User: The target is phosphoglycerate mutase from Gluconobacter, possibly one domain of it: MKLFCFALPSLPSSKRSIFPPKGELHDMASTEPAFWPKSLPILTGRAADVAWIEAYSKCAVTVDERLRGRDYGDWCGQSLKALSPGSLSEWMTDPNFSPPSGESQKGMYVRLAEWLSDIRDAKKSVILGVDPDVVRGLVLLAMGLNAEAAGKLDILPQSWNVLSFYRTWRVQALSVPANRITSEIIFGSESDR
The starting minibinder is: MSRKRVPPVEFTMDQVVRLVMAAMIEAEKIAKGGDPAEAERQFERFIRRGAAAQDGIELPPDE

Predicted structure:
């Protein structure tokens, strides 16, 4: 079975150095991917992702909230300028740190590991349109790593990333820019797989 | 408004935090060196240039 993970565009708040407000929508003027695989279910983590993915994939999308990005809690909508460098450093480096009313990186990785186990046991190939941070978590977990490795991997926004499972997880593609030509090696034929 | 167009640079939120945190540390050094107005100018310039880069806009060096 395969997971075709599209890392979504960065949200507009990132350009203003603001943690995303809850429910922030994608800019519909983002670069269009050159190819979306067809004949597989598409999942995302937020209702706010659906319009962007449907517009560019031309396919229906289902929300699974376990696939949402990290919950920033009370930091949602706050400017980075309003937060201390010490708090930001803890957020970046301590997997147990949570913003007030938010989620730790370790907590996010626990729910992603549960999702990853369920999809493996279901043996279902799916397409994901999710935050780059979620793609990173799934890749690291498939490699047998955890939240402590998060700082070692960056996932390019608007990229394809492919995981396969046959007796073990394998990373078959990582941060392939979506505006590049897709190949059958990455996606296979356009028929259902 | 007639700005030069370049390939956009798109950052994840983790990358934005990393870059802004480095800029805050540098601004703190300038402010402690006795020039808090320059510290504020450099930080705001950094924010503006980061936003322009993500939009694929190249700003003149003095903006």
């Amino acid at each position: 079975m395969k997971l075709f993970c599209f890392a979504l565009p960065s949200l507009p708040s990132s350009k203003r150095s603001i943690f995303p407000p809850k429910g922030e929508l994608h800019d519909m003027a983002s670069t269009e991917p050159a190819f979306w695989p067809k004949s597989l279910p598409i999942l995302t983590g937020r209702a706010a992702d659906v319009a962007w993915i449907e517009a560019y994939s031309k396919c229906a999308v289902t929300v699974d909230e376990r696939l949402r990005g990290r919950d920033y809690g009370d930091w949602c909508g706050q400017s980075l300028k309003a937060l201390s460098p010490g708090s930001l450093s803890e957020w970046m480096t301590d997997p147990n740190f949570s913003p007030p009313s938010g989620e730790s990186q370790k907590g996010m990785y626990v729910r992603l590991a549960e999702w990853l186990s369920d999809i493996r046991d279901a043996k279902k190939s799916v397409i994901l349109g999710v935050d780059p941070d979620v793609v990173r978590g799934l890749v690291l977990l498939a490699m047998g790593l955890n939240a402590e490795a998060a700082g070692k991997l960056d996932i390019l926004p608007q990229s394809w990333n492919v995981l396969s499972f046959y007796r073990t997880w394998r990373v078959q593609a990582l941060s392939v820019p979506a505006n590049r030509i897709t190949s059958e090696i990455i996606f296979g034929s356009e028929s259902d797989r | 408004m007639s700005r030069k167009r370049v390939p956009p640079v798109e950052f994840t939120m983790d990358q934005v935090v990393r870059l802004v945190m480095a800029a805050m540390i540098e601004a703190e050094k300038i402010a402690k060196g006795g020039d808090p107005a320059e510290a504020e100018r450099q930080f705001e310039r950094f924010i503006r240039r980061g936003a322009a880069a993500q939009d694929g806009i190249e700003l003149p060096p003095d903006e």

Advisor: Every structure and outcome here comes from a model's predictions, with nothing measured in a lab.

User: What does M24→F/E44→D do to the binder?

Advisor: Binder M24 rests against target P85 and L88, and E44 forms a salt bridge with target K81. Predicted binding is about the same, so the start remains the baseline. Both replacements keep those partners, suggesting room for a ring and a shorter acid.

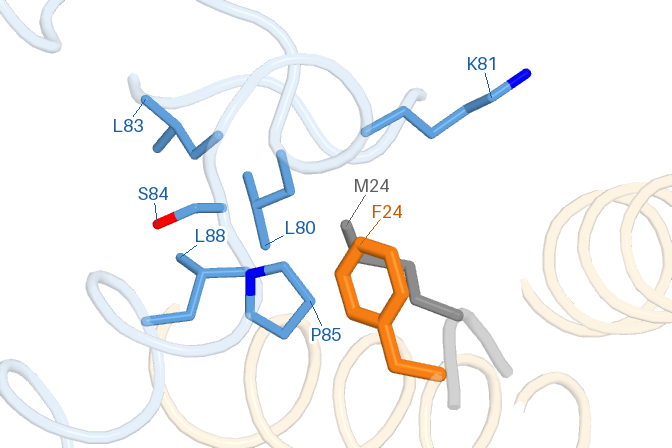
M24→F near target P85 and L88, with the old side chain gray, the new one orange and target residues blue. In every panel, a dashed line is a polar contact in that particular model; the discussion ignores those that don't recur across predictions.

User: What about E10→A/R18→M/E40→Q?

Advisor: E10, in the binder's loop, hydrogen-bonds to target S10 and Q158, R18 pairs with target D154, and E40 has no steady partner. This mutant is far less likely to bind, by the model, and cannot be placed reliably. Losing polar links may be responsible, but no mutation is isolated.

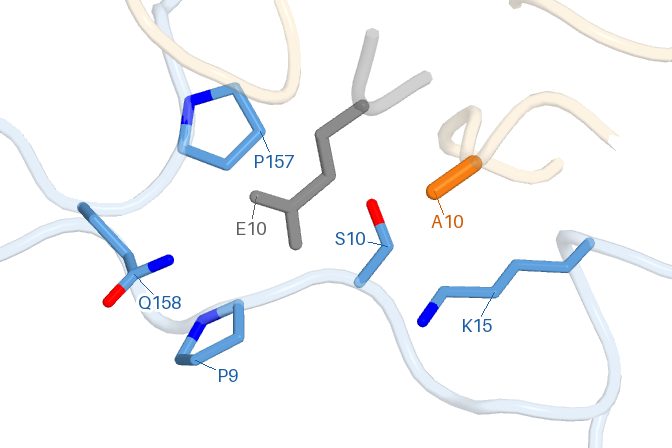
E10→A beside target S10, P157 and Q158.

User: And M13→F/D14→P/D55→N?

Advisor: Binder M13 nestles among target S14, I18, F19, P20 and L80, while D14 and D55 pair with target R136 and K15. Predicted binding is much weaker, with no dependable arrangement. Two salt bridges become impossible, and the ring or proline may fit poorly in the first helix.

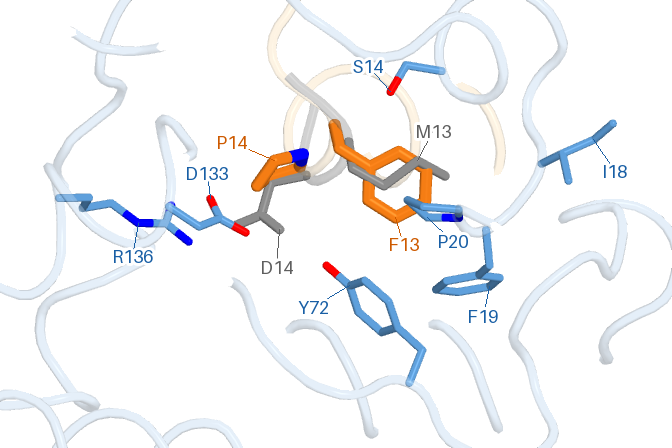
M13→F/D14→P near target F19, D133 and R136.

User: How does M21→L fare?

Advisor: M21, on the binder's first helix, touches target L88 and S89. Predicted binding is stronger, making this the baseline. Leucine keeps both and adds target P85, while binder Q15 gains a hydrogen bond to target D154. Its shape probably suits this largely nonpolar patch.

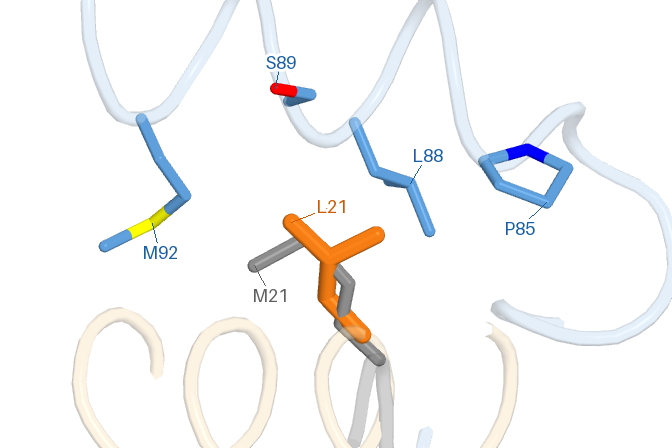
M21→L against target P85, L88 and S89.

User: What happens with V16→N/V20→I/M24→F?

Advisor: Binder V16 meets target S14 and S17, V20 meets target L80, and M24 covers target K81, P85 and L88. The model rates this mutant less likely to bind. N16 hydrogen-bonds to target S14's backbone and I20 adds K81, but F24 keeps only P85, and binder V17 loses target F19. The lost packing may outweigh the gains.

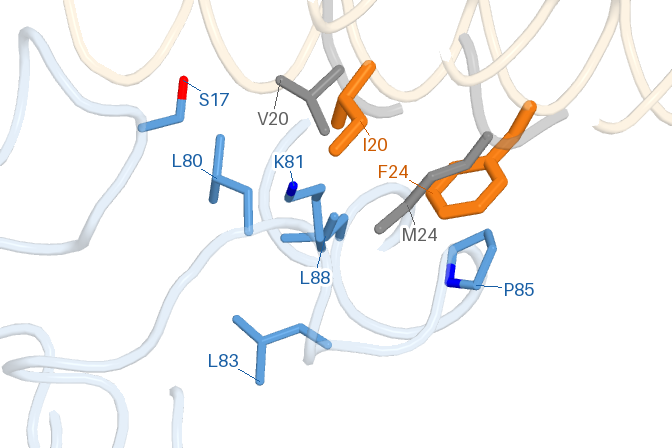
V20→I/M24→F near target L80, K81 and P85.

User: What about V17→D/L21→T/Q54→Y?

Advisor: Binder V17 sits among target F19, L80, L88, W91 and M92, L21 lies on the neighboring patch, and Q54 touches target K15. Predicted binding is far weaker, and the placement is uncertain. Burying a charge among hydrophobic residues is a plausible cause, though the other mutations may contribute.

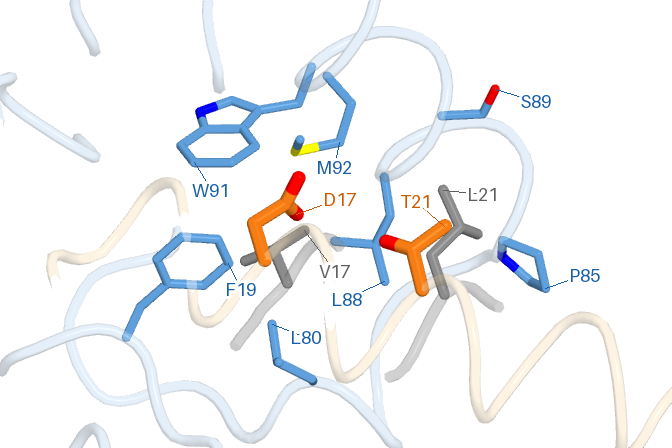
V17→D/L21→T laid onto the baseline's pose, near target F19, L88 and W91.

User: And F43→L alone?

Advisor: F43, on the binder's second helix, leans on target K81. The mutant is much less likely to bind, by the model, which finds no convincing complex. That single contact does not explain so large a drop on this baseline.

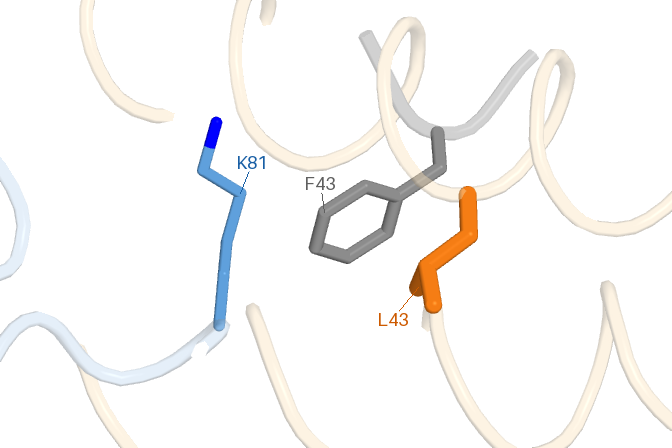
F43→L beside target K81.

User: What comes of F11→S/M13→Y/Q54→E?

Advisor: Binder F11 hydrogen-bonds through its backbone to target S10, M13 occupies the site around target F19, and Q54 contacts target K15. Predicted binding falls sharply, leaving no trustworthy pose. Tyrosine may be too rigid or polar for methionine's site, but the effects cannot be separated.

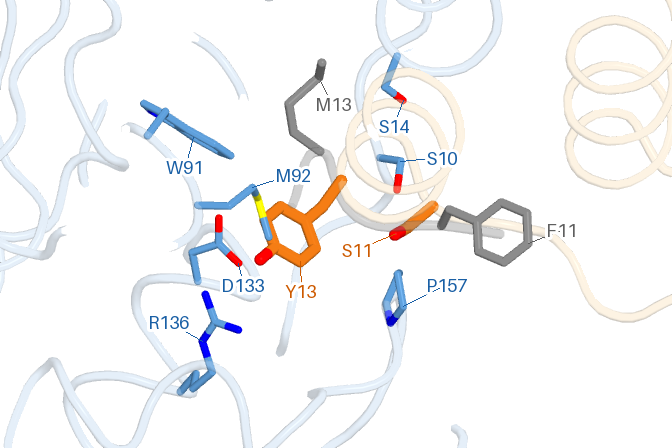
F11→S/M13→Y laid onto the baseline's pose, near target S10, S14 and W91.

User: How about T12→S/G50→L?

Advisor: Binder T12 touches target P132 and P157, while G50 has no steady partner. Predicted binding is much stronger, and both mutations join the baseline. S12 keeps P132, and L50 only grazes target S17. Binder Q54 gains a hydrogen bond to target K15's backbone and D55 a salt bridge with target R16, although M13 loses target I18 and P20. Replacing glycine may steady the second helix, but neither mutation can take sole credit.

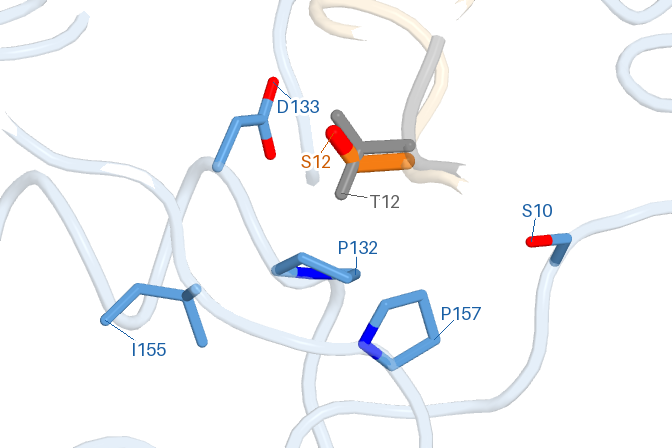
T12→S near target P132 and P157.

User: What does E10→N/L21→I/F43→M do?

Advisor: Binder E10 contacts target S10, P157 and Q158, L21 spans target P85, L88 and S89, and F43 meets target K81. Predicted binding hardly moves, so the baseline stays. N10 retains only P157, I21 loses P85, and M43 has no steady contact. New packing elsewhere, including binder I47 against target S17, may compensate.

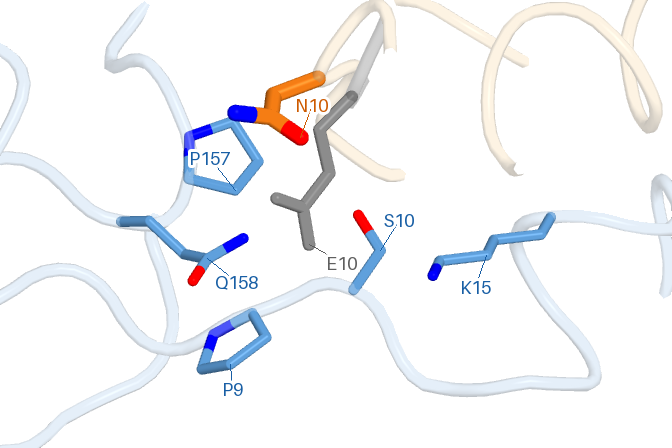
E10→N beside target S10, P157 and Q158.

User: And V20→N/F43→L/E44→D?

Advisor: Binder V20 touches target L80, while F43 and E44 both engage target K81. This mutant is more likely to bind, by the model, and becomes the baseline. N20 keeps L80 and hydrogen-bonds to target S17, L43 and D44 retain K81, and binder E10 gains a salt bridge with target K15. The added polar links may help. F43→L is very costly alone on an earlier baseline, so its effect seems to depend on the surrounding sequence.

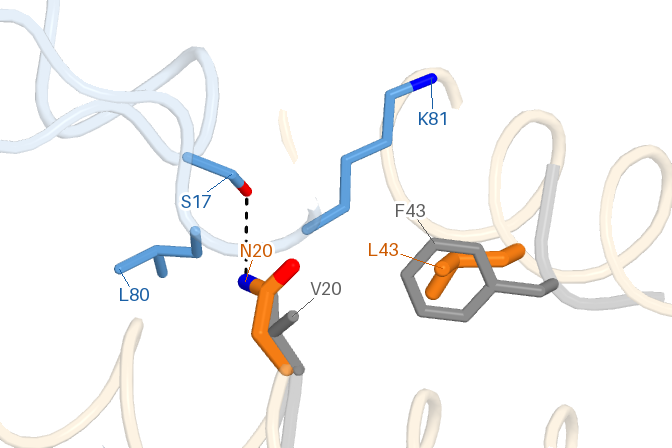
V20→N/F43→L near target S17, L80 and K81.

User: What about E10→M?

Advisor: Binder E10 now has polar links to target S10, K15 and Q158. Predicted binding is essentially unchanged, and the baseline holds. Methionine lies along target L156, P157 and Q158, apparently trading those links for packing.

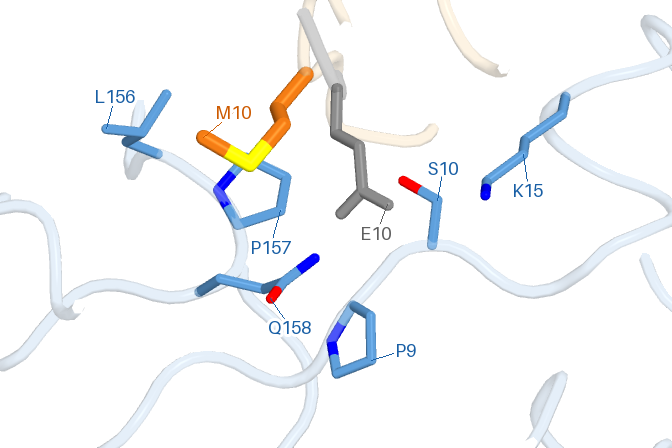
E10→M alongside target L156, P157 and Q158.

User: How does E10→L/E26→A/A51→E fare?

Advisor: Binder E10 has those same links, E26 has no steady partner, and A51 touches target R16. Binding is predicted to be weaker. L10 rests on target P157 and Q158, and E51 meets R16 without a salt bridge. Binder I47 loses target S17 and D55 its bridge to target K15, so the second helix may sit less well.

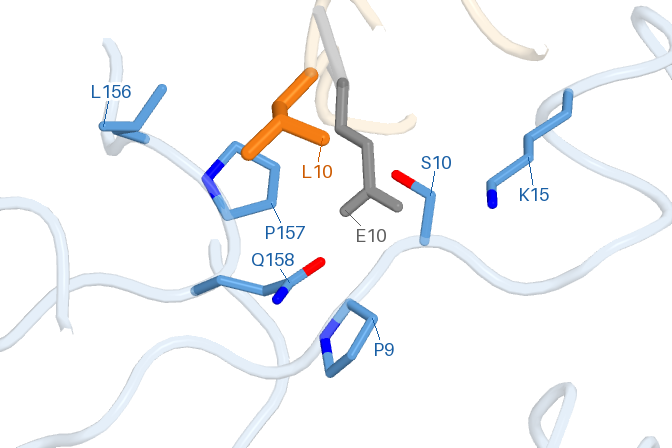
E10→L near target K15, P157 and Q158.

User: And L21→I by itself?

Advisor: Binder L21 covers target P85, L88 and S89. The model finds this mutant about as likely to bind, and leucine stays. Isoleucine touches only L88, suggesting that this hydrophobic contact is enough here.

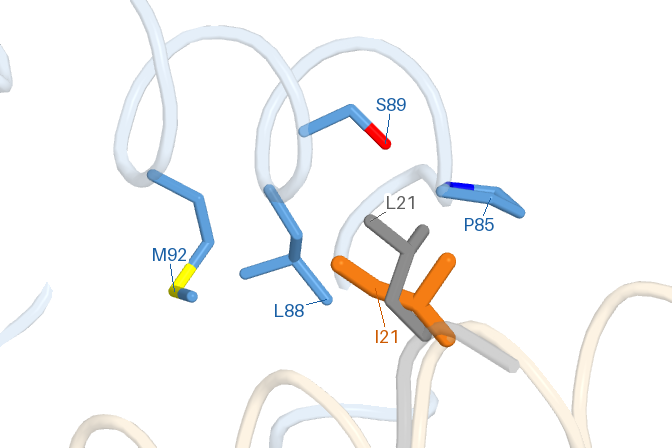
L21→I near target P85, L88 and S89.

User: What happens with F11→S/S12→H/M13→L?

Advisor: Binder F11's backbone bonds to target S10, S12 touches target P132, and M13 reaches target S14, F19, Y72 and L80. Predicted binding is far weaker, with no reliable placement. Histidine may crowd the loop, or leucine may lack methionine's reach, and losing the F11 ring could also matter.

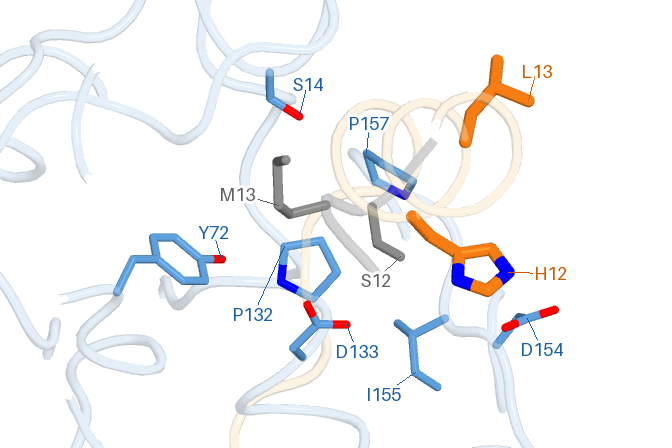
S12→H/M13→L laid onto the baseline's pose, near target S14, Y72 and P132.

User: What does M13→G do?

Advisor: Binder M13 fills that same site beside target F19 and Y72. The mutant is far less likely to bind, by the model. Glycine makes no steady contact, the binder shifts, and E10 loses its bridge to target K15. This suggests that methionine anchors the first helix, which glycine may also loosen.

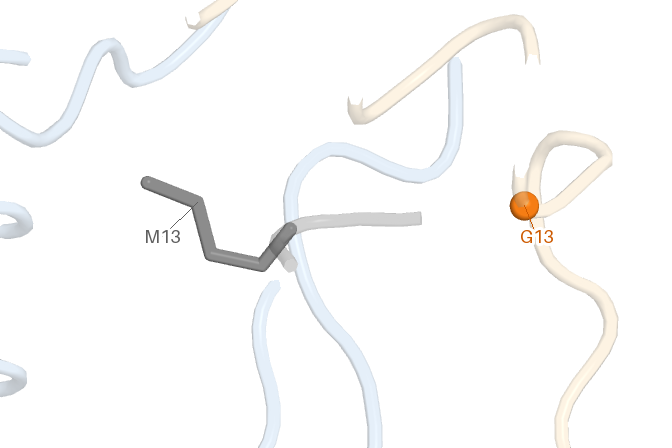
M13→G with the old binder laid onto the new pose and no target residue close enough to draw.

User: Which design is best overall?

Advisor: The one carrying T12→S/V20→N/M21→L/F43→L/E44→D/G50→L, whose predicted binding is far stronger than the start's: MSRKRVPPVEFSMDQVVRLNLAAMIEAEKIAKGGDPAEAERQLDRFIRRLAAAQDGIELPPDE

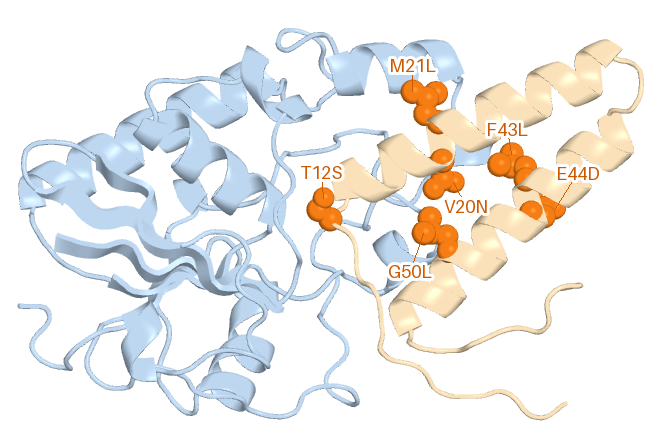
The whole final complex, with the target pale blue, the binder pale orange and side chains that differ from the start as orange spheres.

User: What does this target want from a binder?

Advisor: The predictions favor a hydrophobic face on the binder's first helix: methionine at 13 against target F19, Y72 and L80, valine at 17 among target L88, W91 and M92, and leucine or isoleucine at 21 with methionine at 24 near target L88.

Around that face, they favor complementary polar groups. Binder D14 pairs with target R136, R18 with target D154, an acid at 44 with target K81, D55 with target K15, and N20 with target S17. Serine at binder position 12 and leucine at 50 are favored as a pair. Position 10 accepts glutamate or methionine, while leucine at 43 depends on context.

The clearest thing to avoid is removing the side chain at 13. Rings or leucine there, proline at 14, a charge at 17 and loss of the salt bridges also look risky, though that evidence comes only from combined mutations.